An arginine projects from a helix at this site, with methionine, leucine and valine side chains close by. It belongs to the target, a cyclic diguanosine monophosphate-binding protein from Aquisalimonas, and the binder is an 84-residue helical minibinder. All structures and binding effects here are computed, and experiments would be needed to confirm them.

Target sequence: MAPSTERRQFSRIQFDSPARLNTAADTLDVRIVDISLKGVLVLLPETGTVSDAEQCRLDIPLTDELHIEMTLEAAHRRDQRVGFHCTHIDIESMGHLRRLVELNLGDADILRRELAEMADEGHASS

Starting binder: STADQLLEDMQFFAKADLIDLLRELPLEEALEIFQERQPDFVEFLKSQLKYYGIDENSEEFKRVIKEFIDFYQSLIEMVKKLIQ

Predicted starting complex, target first:
């Protein structure tokens, strides 16, 4: 079968969230389908459009005070689903994304803990 | 520092990626894919460092990249031990 894991660039989490996408022409109300450090799959509103290779700014409000902001470049589109590459994410937003990934990993706490303990042998020496 | 925070975050994302691979795949397959992804992680870290104005010829840039590569390699070696 096709190697689906080879086509994923970084670990993606399923993350259904409203967000705002600032394009050159407009600000669109969108929904996030999945998110990773290097990319985001977005669902555009019915009339929304994004030009090929267009640079956009994404704002995901986690709370009133906590936002994930990403600079994106449109890579591919199928219907209202647009795949974006992340060209930049600021350090505060990386921290928020890190926390989301950490919560998503919670199902494998034992495995995560064991890997962390193994890495500590190399970590402690550095 | 900004460079140290980027390093810490990238180390976390690399670990998270490995954990997800190990959940889905046998050790040997997960390791193969994880090794293939190392250049992508390194290039992302480089681009973030440059965005924050850290010169690619600086000692700080070189140090952070080396530390990340060493960390990534340590994860690879850890999985190799589990295979053998």
């Amino acid at each position: 079968m096709a190697p689906s894991t080879e086509r994923r660039q970084f670990s993606r989490i399923q993350f259904d969230s409203p967000a705002r996408l600032n394009t050159a022409a407009d600000t669109l109300d969108v929904r996030i389908v999945d998110i990773s450090l290097k990319g985001v799959l977005v669902l555009l509103p019915e009339t929304g459009t994004v030009s090929d290779a267009e640079q956009c700014r994404l704002d995901i409000p986690l709370t009133d005070e906590l936002h994930i902001e990403m600079t994106l470049e449109a890579a591919h589109r199928r219907d209202q689903r647009v795949g974006f590459h992340c060209t930049h994410i600021d350090i505060e937003s990386m921290g928020h994304l890190r926390r989301l990934v950490e919560l998503n990993l919670g199902d494998a706490d034992i495995l995560r803990r064991e890997l962390a303990e193994m890495a500590d042998e190399g970590h402690a020496s550095s | 520092s900004t460079a140290d925070q980027l390093l810490e975050d990238m180390q976390f994302f690399a670990k998270a990626d490995l954990i997800d691979l190990l959940r889905e795949l046998p050790l040997e397959e997960a390791l193969e894919i994880f090794q293939e992804r190392q250049p992508d992680f390194v290039e992302f870290l480089k681009s973030q460092l440059k965005y924050y104005g850290i010169d690619e010829n600086s000692e700080e840039f070189k140090r952070v990249i080396k530390e990340f590569i060493d960390f990534y390699q340590s994860l690879i070696e850890m999985v190799k031990k589990l295979i053998q």

Each trial makes its changes to the binder, starting from the running best, and is compared with that design.

## Trial 1

Q: Should F44S/Q48R be considered a downgrade from the starting design?

A: Yes, a predicted downgrade. On the binder's second helix, Phe44 lies against the target's Phe10, Leu37 and Ile89, while Gln48 hydrogen-bonds to His88 and the Ile89 backbone. Serine gives up hydrophobic bulk, and arginine alters the reach of the polar group. The variant cannot be placed reliably, and either change could be responsible.

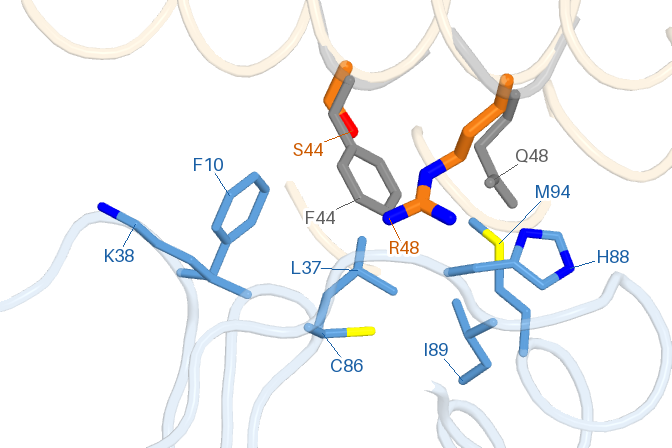
F44S/Q48R near the target's Leu37, His88 and Ile89, with old side chains gray, new ones orange and target residues blue. Dashes in these pictures mark polar contacts in a single prediction; a bond that most other predictions lack is treated as absent in the text.

## Trial 2

Q: With Q5Y, would the binder be expected to hold the target more firmly?

A: No, about as firmly as before. Gln5, early in the first helix, rests on the target's Ile91, which the larger tyrosine only grazes. The binder's Ile19 and Arg23 also lose contacts, at no evident cost. The starting design stays.

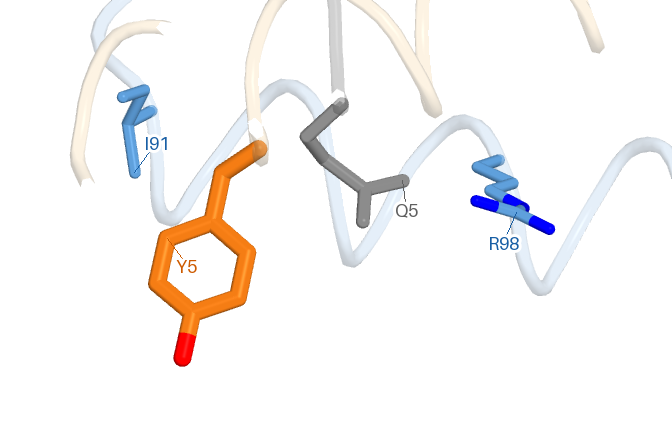
Q5Y beside the target's Ile91 and Arg98.

## Trial 3

Q: Would F13L/L22V disrupt binding?

A: Yes, predicted binding is weaker. Phe13, on the first helix, sits among the target's Leu37, Met94, Leu97 and Arg98. Leucine keeps Leu37 and reaches Val101 but misses the rest. Further along, shortening the binder's Leu22 to valine trades the target's Leu115 for a faint touch on Met118. Both changes remove hydrophobic surface, so both may contribute.

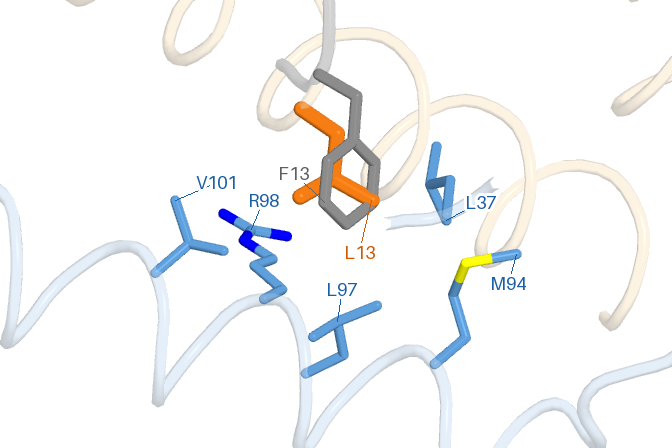
F13L among the target's Leu37, Met94, Leu97, Arg98 and Val101.

## Trial 4

Q: Evaluate F13E/D17S: better binder, worse binder, or equivalent?

A: A far worse binder, by prediction, with no dependable pose. Glutamate would bring a charge into the largely hydrophobic pocket of the binder's Phe13, which is probably costly. However, Asp17, which hydrogen-bonds to the target's Ser11 backbone, is replaced too, so the causes cannot be separated.

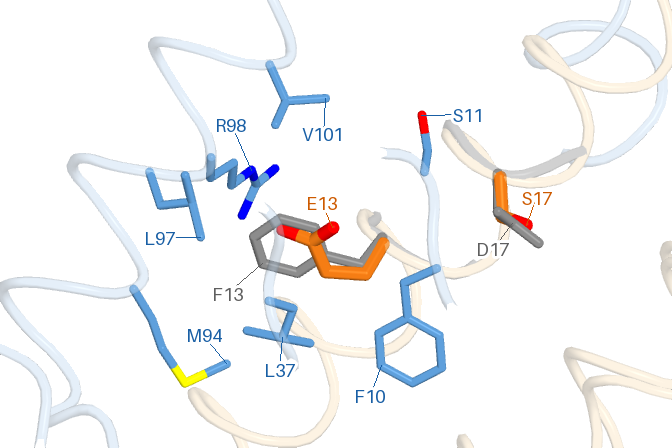
F13E/D17S laid onto the earlier design's pose, near the target's Ser11, Leu37, Met94 and Leu97.

## Trial 5

Q: Is F13W/L25Q a step down from the running best?

A: Yes, a large predicted step down, and the pose is again uncertain. The binder's Leu25 lies in a loop and has no consistent target contact. Suspicion therefore falls on tryptophan being too bulky for Phe13's pocket, although Gln25 could affect the binder's own fold.

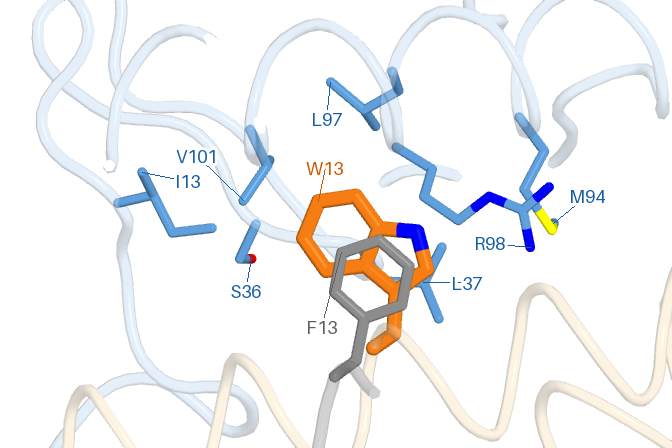
F13W with the target's Leu37, Met94, Leu97 and Val101.

## Trial 6

Q: Would R37N/F41D give the binder a firmer hold?

A: Yes, a firmer one in the model. Both positions are on the second helix. Phe41 lies against the target's Phe10, whereas Asp41 forms a salt bridge with Lys38. The binder's Arg37 only brushes the target's Arg8 and Gln9, and its replacement, Asn37, settles against Phe10.

The pose shifts, bringing the binder's Asp17 to Phe10 while Ile19 and Arg23 lose contacts. Removing a positive charge and adding a negative one plausibly suits this basic region. The variant becomes the running best.

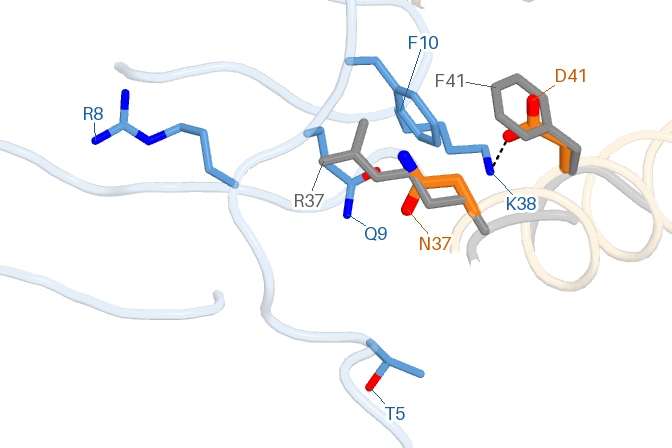
R37N/F41D near the target's Arg8, Gln9, Phe10 and Lys38.

## Trial 7

Q: Would F12M/D40N interfere with binding?

A: Yes, binding is predicted to suffer. On the first helix, Met12 meets the same target residues as Phe12: Arg98, Val101 and Glu102. On the second, Asp40 has a marginal contact with the target's Lys38 that Asn40 lacks. These small differences do not explain much, though losing a flat ring or a charge near the lysine could matter.

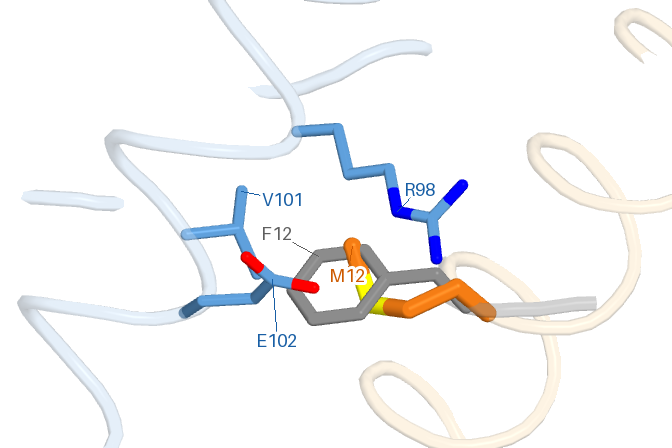
F12M against the target's Arg98, Val101 and Glu102.

## Trial 8

Q: Is K15Y/F44M better, worse, or equivalent?

A: Equivalent, as computed. Lys15, on the first helix, touches the target's Leu111. Tyrosine keeps that contact and adds Arg112, including a hydrogen bond to its backbone. Met44 meets the target's Leu37 as Phe44 does. Both changes may be neutral, or they may cancel. Neither is kept.

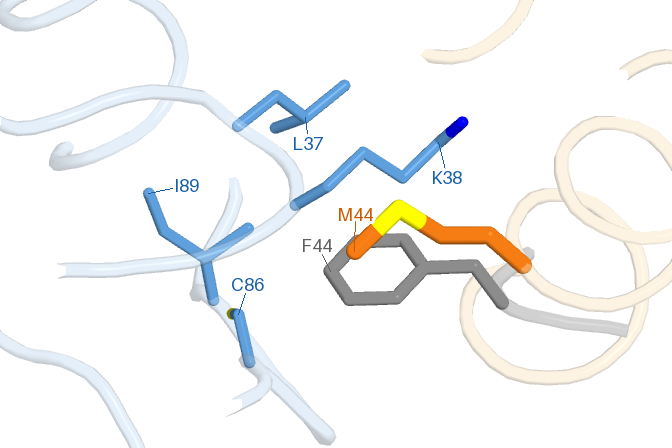
F44M near the target's Leu37, Lys38, Cys86 and Ile89.

## Trial 9

Q: Should M10R/F12L count as a downgrade?

A: Yes, a severe one in the prediction, which finds no trustworthy pose. Met10, on the first helix, contacts the target's Leu37 and Met94, so arginine would put a charge on a hydrophobic patch. Leucine also removes the ring that Phe12 lays across the target's Arg98, Val101 and Glu102. Either loss could be decisive.

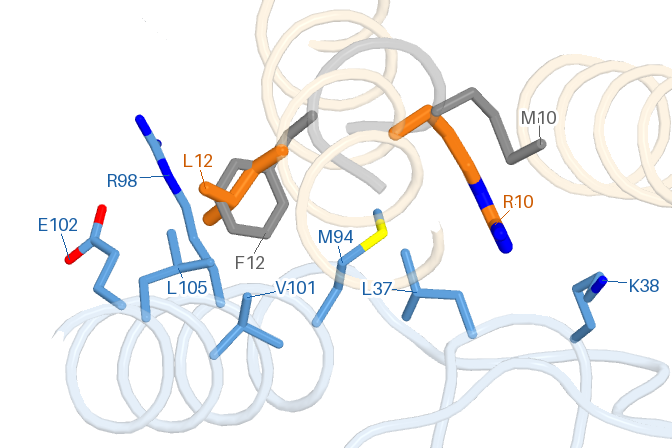
M10R/F12L near the target's Leu37, Met94, Arg98 and Val101.

## Trial 10

Q: With D17R/Q48N, would the binder grip more firmly?

A: No, less firmly, the model predicts. Arg17 still touches the target's Phe10 but moves its backbone hydrogen bond from Ser11 to Gln9, and it brings positive charge to an arginine-rich loop. Asn48, one carbon shorter than glutamine, loses the hydrogen bonds to the target's His88 and Ile89. Those bonds apparently need glutamine's reach.

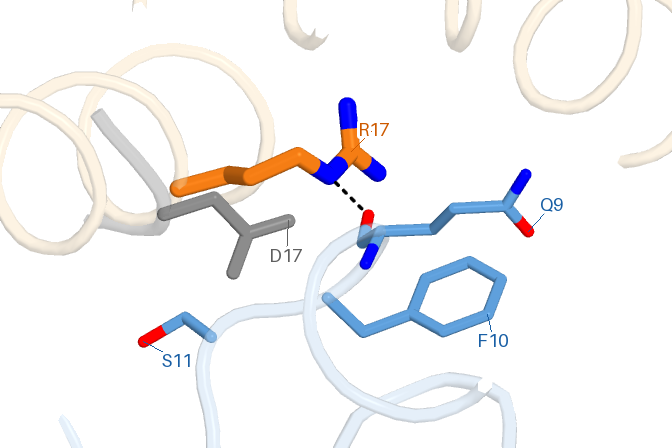
D17R beside the target's Gln9, Phe10 and Ser11.

## Trial 11

Q: Would F44H disrupt binding?

A: Yes, modelled binding weakens. Histidine keeps the contact with the target's Leu37 and adds Lys38, but the binder's nearby Gln48 loses its hydrogen bond to His88. A smaller, more polar ring seems a poor match for this hydrophobic spot.

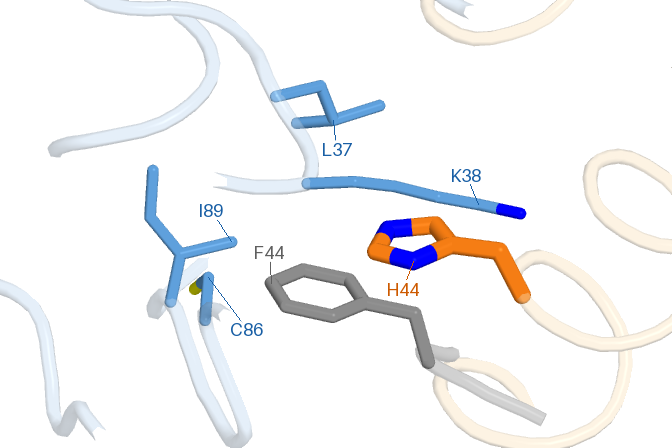
F44H near the target's Leu37, Lys38, Cys86 and Ile89.

## Trial 12

Q: Evaluate E8D/K15F: better, worse, or equivalent?

A: A better binder, by prediction. In the running best, Glu8 on the first helix scarcely meets the target's Arg98, while the shorter Asp8 forms a salt bridge with it. Phe15 exchanges lysine's contact with the target's Leu111 for Arg112, where a neutral ring is plausibly more welcome than another positive charge. The binder's Leu82 also gains Met118. Credit cannot be divided, and both changes are carried forward.

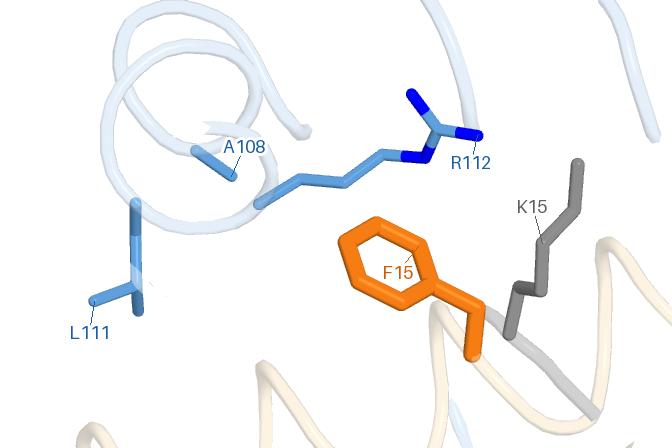
K15F near the target's Ala108, Leu111 and Arg112.

## Trial 13

Q: Does F44W/K81S fall below the running best?

A: Yes, it is predicted to. Phe44 now touches the target's Leu37, Cys86 and Ile89, and tryptophan swaps Cys86 for Lys38. The binder's Gln48 and Asp17 lose their hydrogen bonds to the target backbone, perhaps because the larger ring nudges the binder. On the third helix, Ser81 also gives up lysine's contact with the target's Ala119.

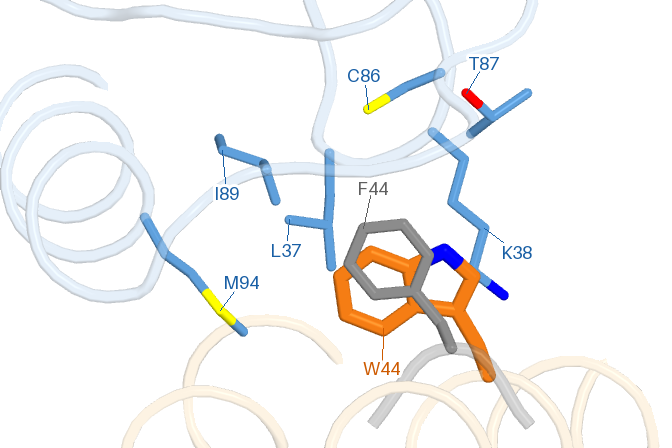
F44W among the target's Leu37, Lys38, Cys86 and Ile89.

## Trial 14

Q: Would D20E/L22I tighten the binder's hold?

A: No, the predicted hold is much the same. Late in the first helix, Glu20 keeps aspartate's contact with the target's Ser11 and extends to Leu105. Ile22 loses a contact with the target's Leu115 that is already faint. These conservative changes appear tolerated but are not kept.

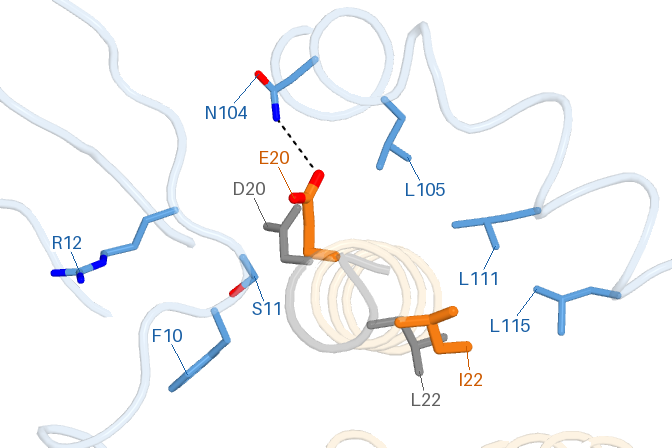
D20E/L22I near the target's Ser11, Leu105 and Leu115.

## Trial 15

Q: Would D41S/F44L disturb binding?

A: Yes, computed binding is weaker. Ser41 cannot form the salt bridge with the target's Lys38. Leu44 keeps Leu37 and finds Phe10 but leaves Cys86 and Ile89. The binder's Asp17 and Gln48 also lose hydrogen bonds, to Ser11 and His88 respectively. The missing charge and the smaller side chain may both matter.

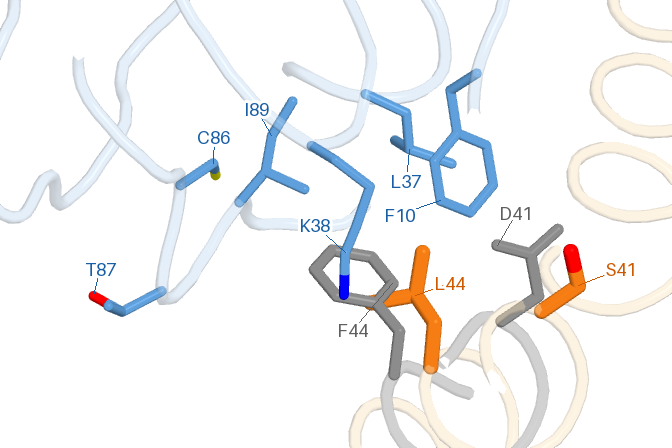
D41S/F44L near the target's Phe10, Leu37, Lys38 and Ile89.

## Trial 16

Q: Does D41F make a better, worse, or equivalent binder?

A: A worse one, in the model. Restoring the original phenylalanine removes the salt bridge with the target's Lys38, and the ring finds no lasting partner. The binder's Asp17 also loses its hydrogen bond to Ser11. This single change shows the predicted value of Asp41 apart from Asn37.

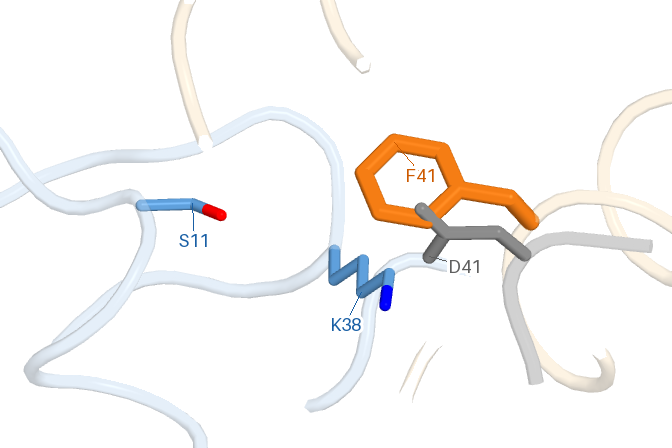
D41F with the target's Ser11 and Lys38.

## Trial 17

Q: Should D9L be considered a downgrade?

A: No, a predicted upgrade. Asp9, on the first helix, touches the target's Met94 and forms a salt bridge with Arg98. Leucine gives up the bridge and nestles against both residues. A hydrophobic side chain probably suits the methionine and the arginine's carbon stem, while the binder's Asp8 remains to pair with the charge.

Elsewhere, the binder's Leu21 and Glu24 reach the target's Phe10 as Asp17 leaves it, and Met10 loses Met94. The variant becomes the running best.

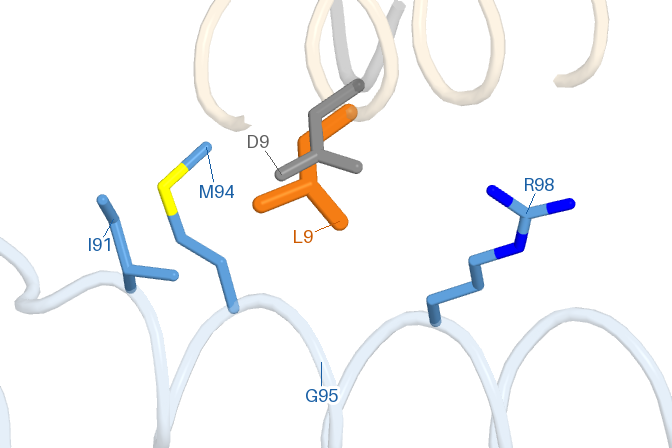
D9L beside the target's Ile91, Met94, Gly95 and Arg98.

## Trial 18

Q: With D20R/L82I, would the binder hold on more firmly?

A: No, it is expected to hold about as before. Asp20 touches the target's Phe10, whereas Arg20 hydrogen-bonds to Asn104 and the backbones of Phe10 and Arg12. Meanwhile Ile82, on the third helix, loses the target's Leu115, as does Leu22, and the binder's Phe12 and Ala16 lose Leu105. Lost packing may offset the new bonds. Neither change is kept.

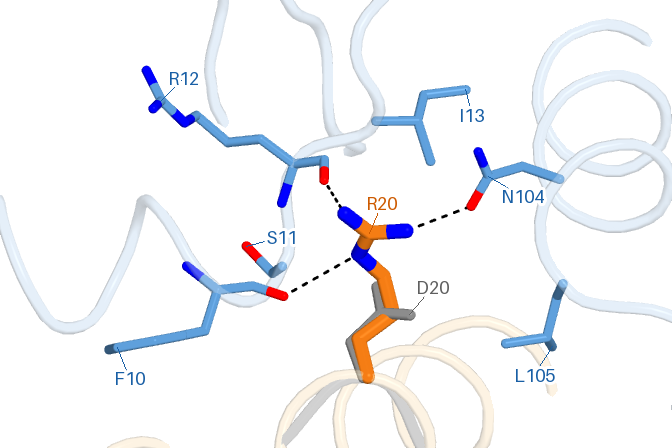
D20R near the target's Phe10, Ser11, Arg12 and Asn104.

## Trial 19

Q: Would F13W on its own disrupt binding?

A: Yes, predicted binding is badly disrupted. Tryptophan keeps the target's Leu37 and Leu97 but exchanges Met94 and Arg98 for Ser36 and Val101. The binder's Phe12 and Phe15 both lose Ala108, and Phe12 loses Leu105. Despite some new contacts elsewhere, the larger ring appears to unseat its neighbors on the helix. It could also account for the result of trial 5.

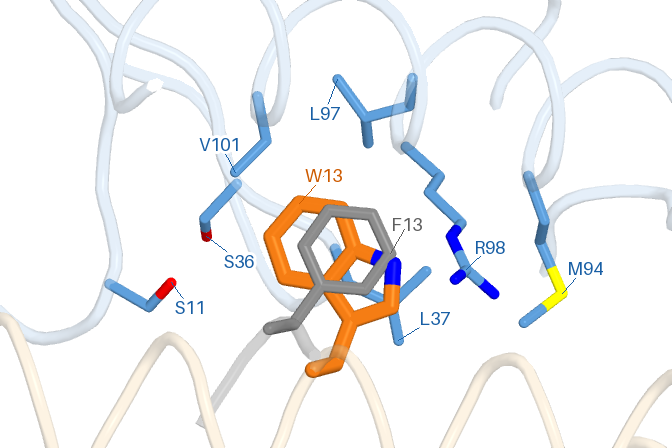
F13W among the target's Ser36, Leu37, Met94, Leu97, Arg98 and Val101.

## The final design

The overall best comes from trial 17 and carries E8D/D9L/K15F/R37N/F41D. It is predicted to bind far better than the starting design, with a confidently modelled interface.

Final binder: STADQLLDLMQFFAFADLIDLLRELPLEEALEIFQENQPDDVEFLKSQLKYYGIDENSEEFKRVIKEFIDFYQSLIEMVKKLIQ

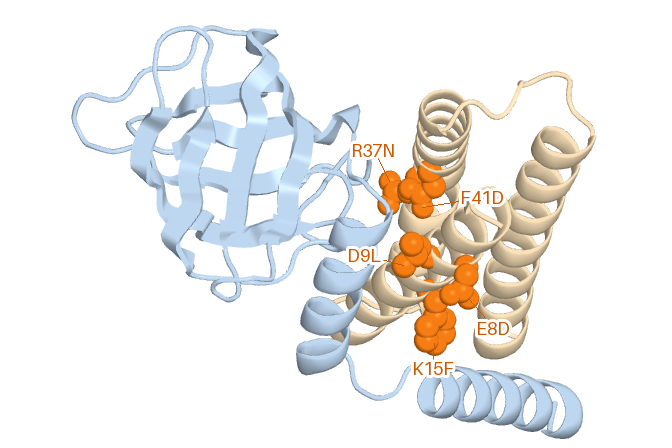
The final complex, with the target pale blue, the binder pale orange and side chains that differ from the start as orange spheres.

## What the target wants

The predictions favor a hydrophobic face on the binder's first helix. Phe13 fills the pocket formed by the target's Leu37, Met94, Leu97 and Arg98, and every variant that replaces it fares worse. Leu9 is preferred to aspartate beside the target's Met94. Met10, Phe12 and Phe15 extend this face, though they are tested only in paired changes.

The favored acids sit beside that face: Asp41 pairs with the target's Lys38, and Asp8 with Arg98. On the second helix, the models favor Phe44 against the target's Leu37, Cys86 and Ile89, with methionine possibly tolerated, and Gln48 for its hydrogen bonds to His88 and Ile89. The third helix covers the target's Leu115, Met118 and Ala119 with Met78 and Leu82. Binder positions 5 and 20 appear more permissive.

The predictions argue against tryptophan at binder position 13, histidine at 44 and loss of the acid at 41. Less directly, they discourage charges at 10 and 13, tryptophan or small side chains at 44, and a shorter amide at 48.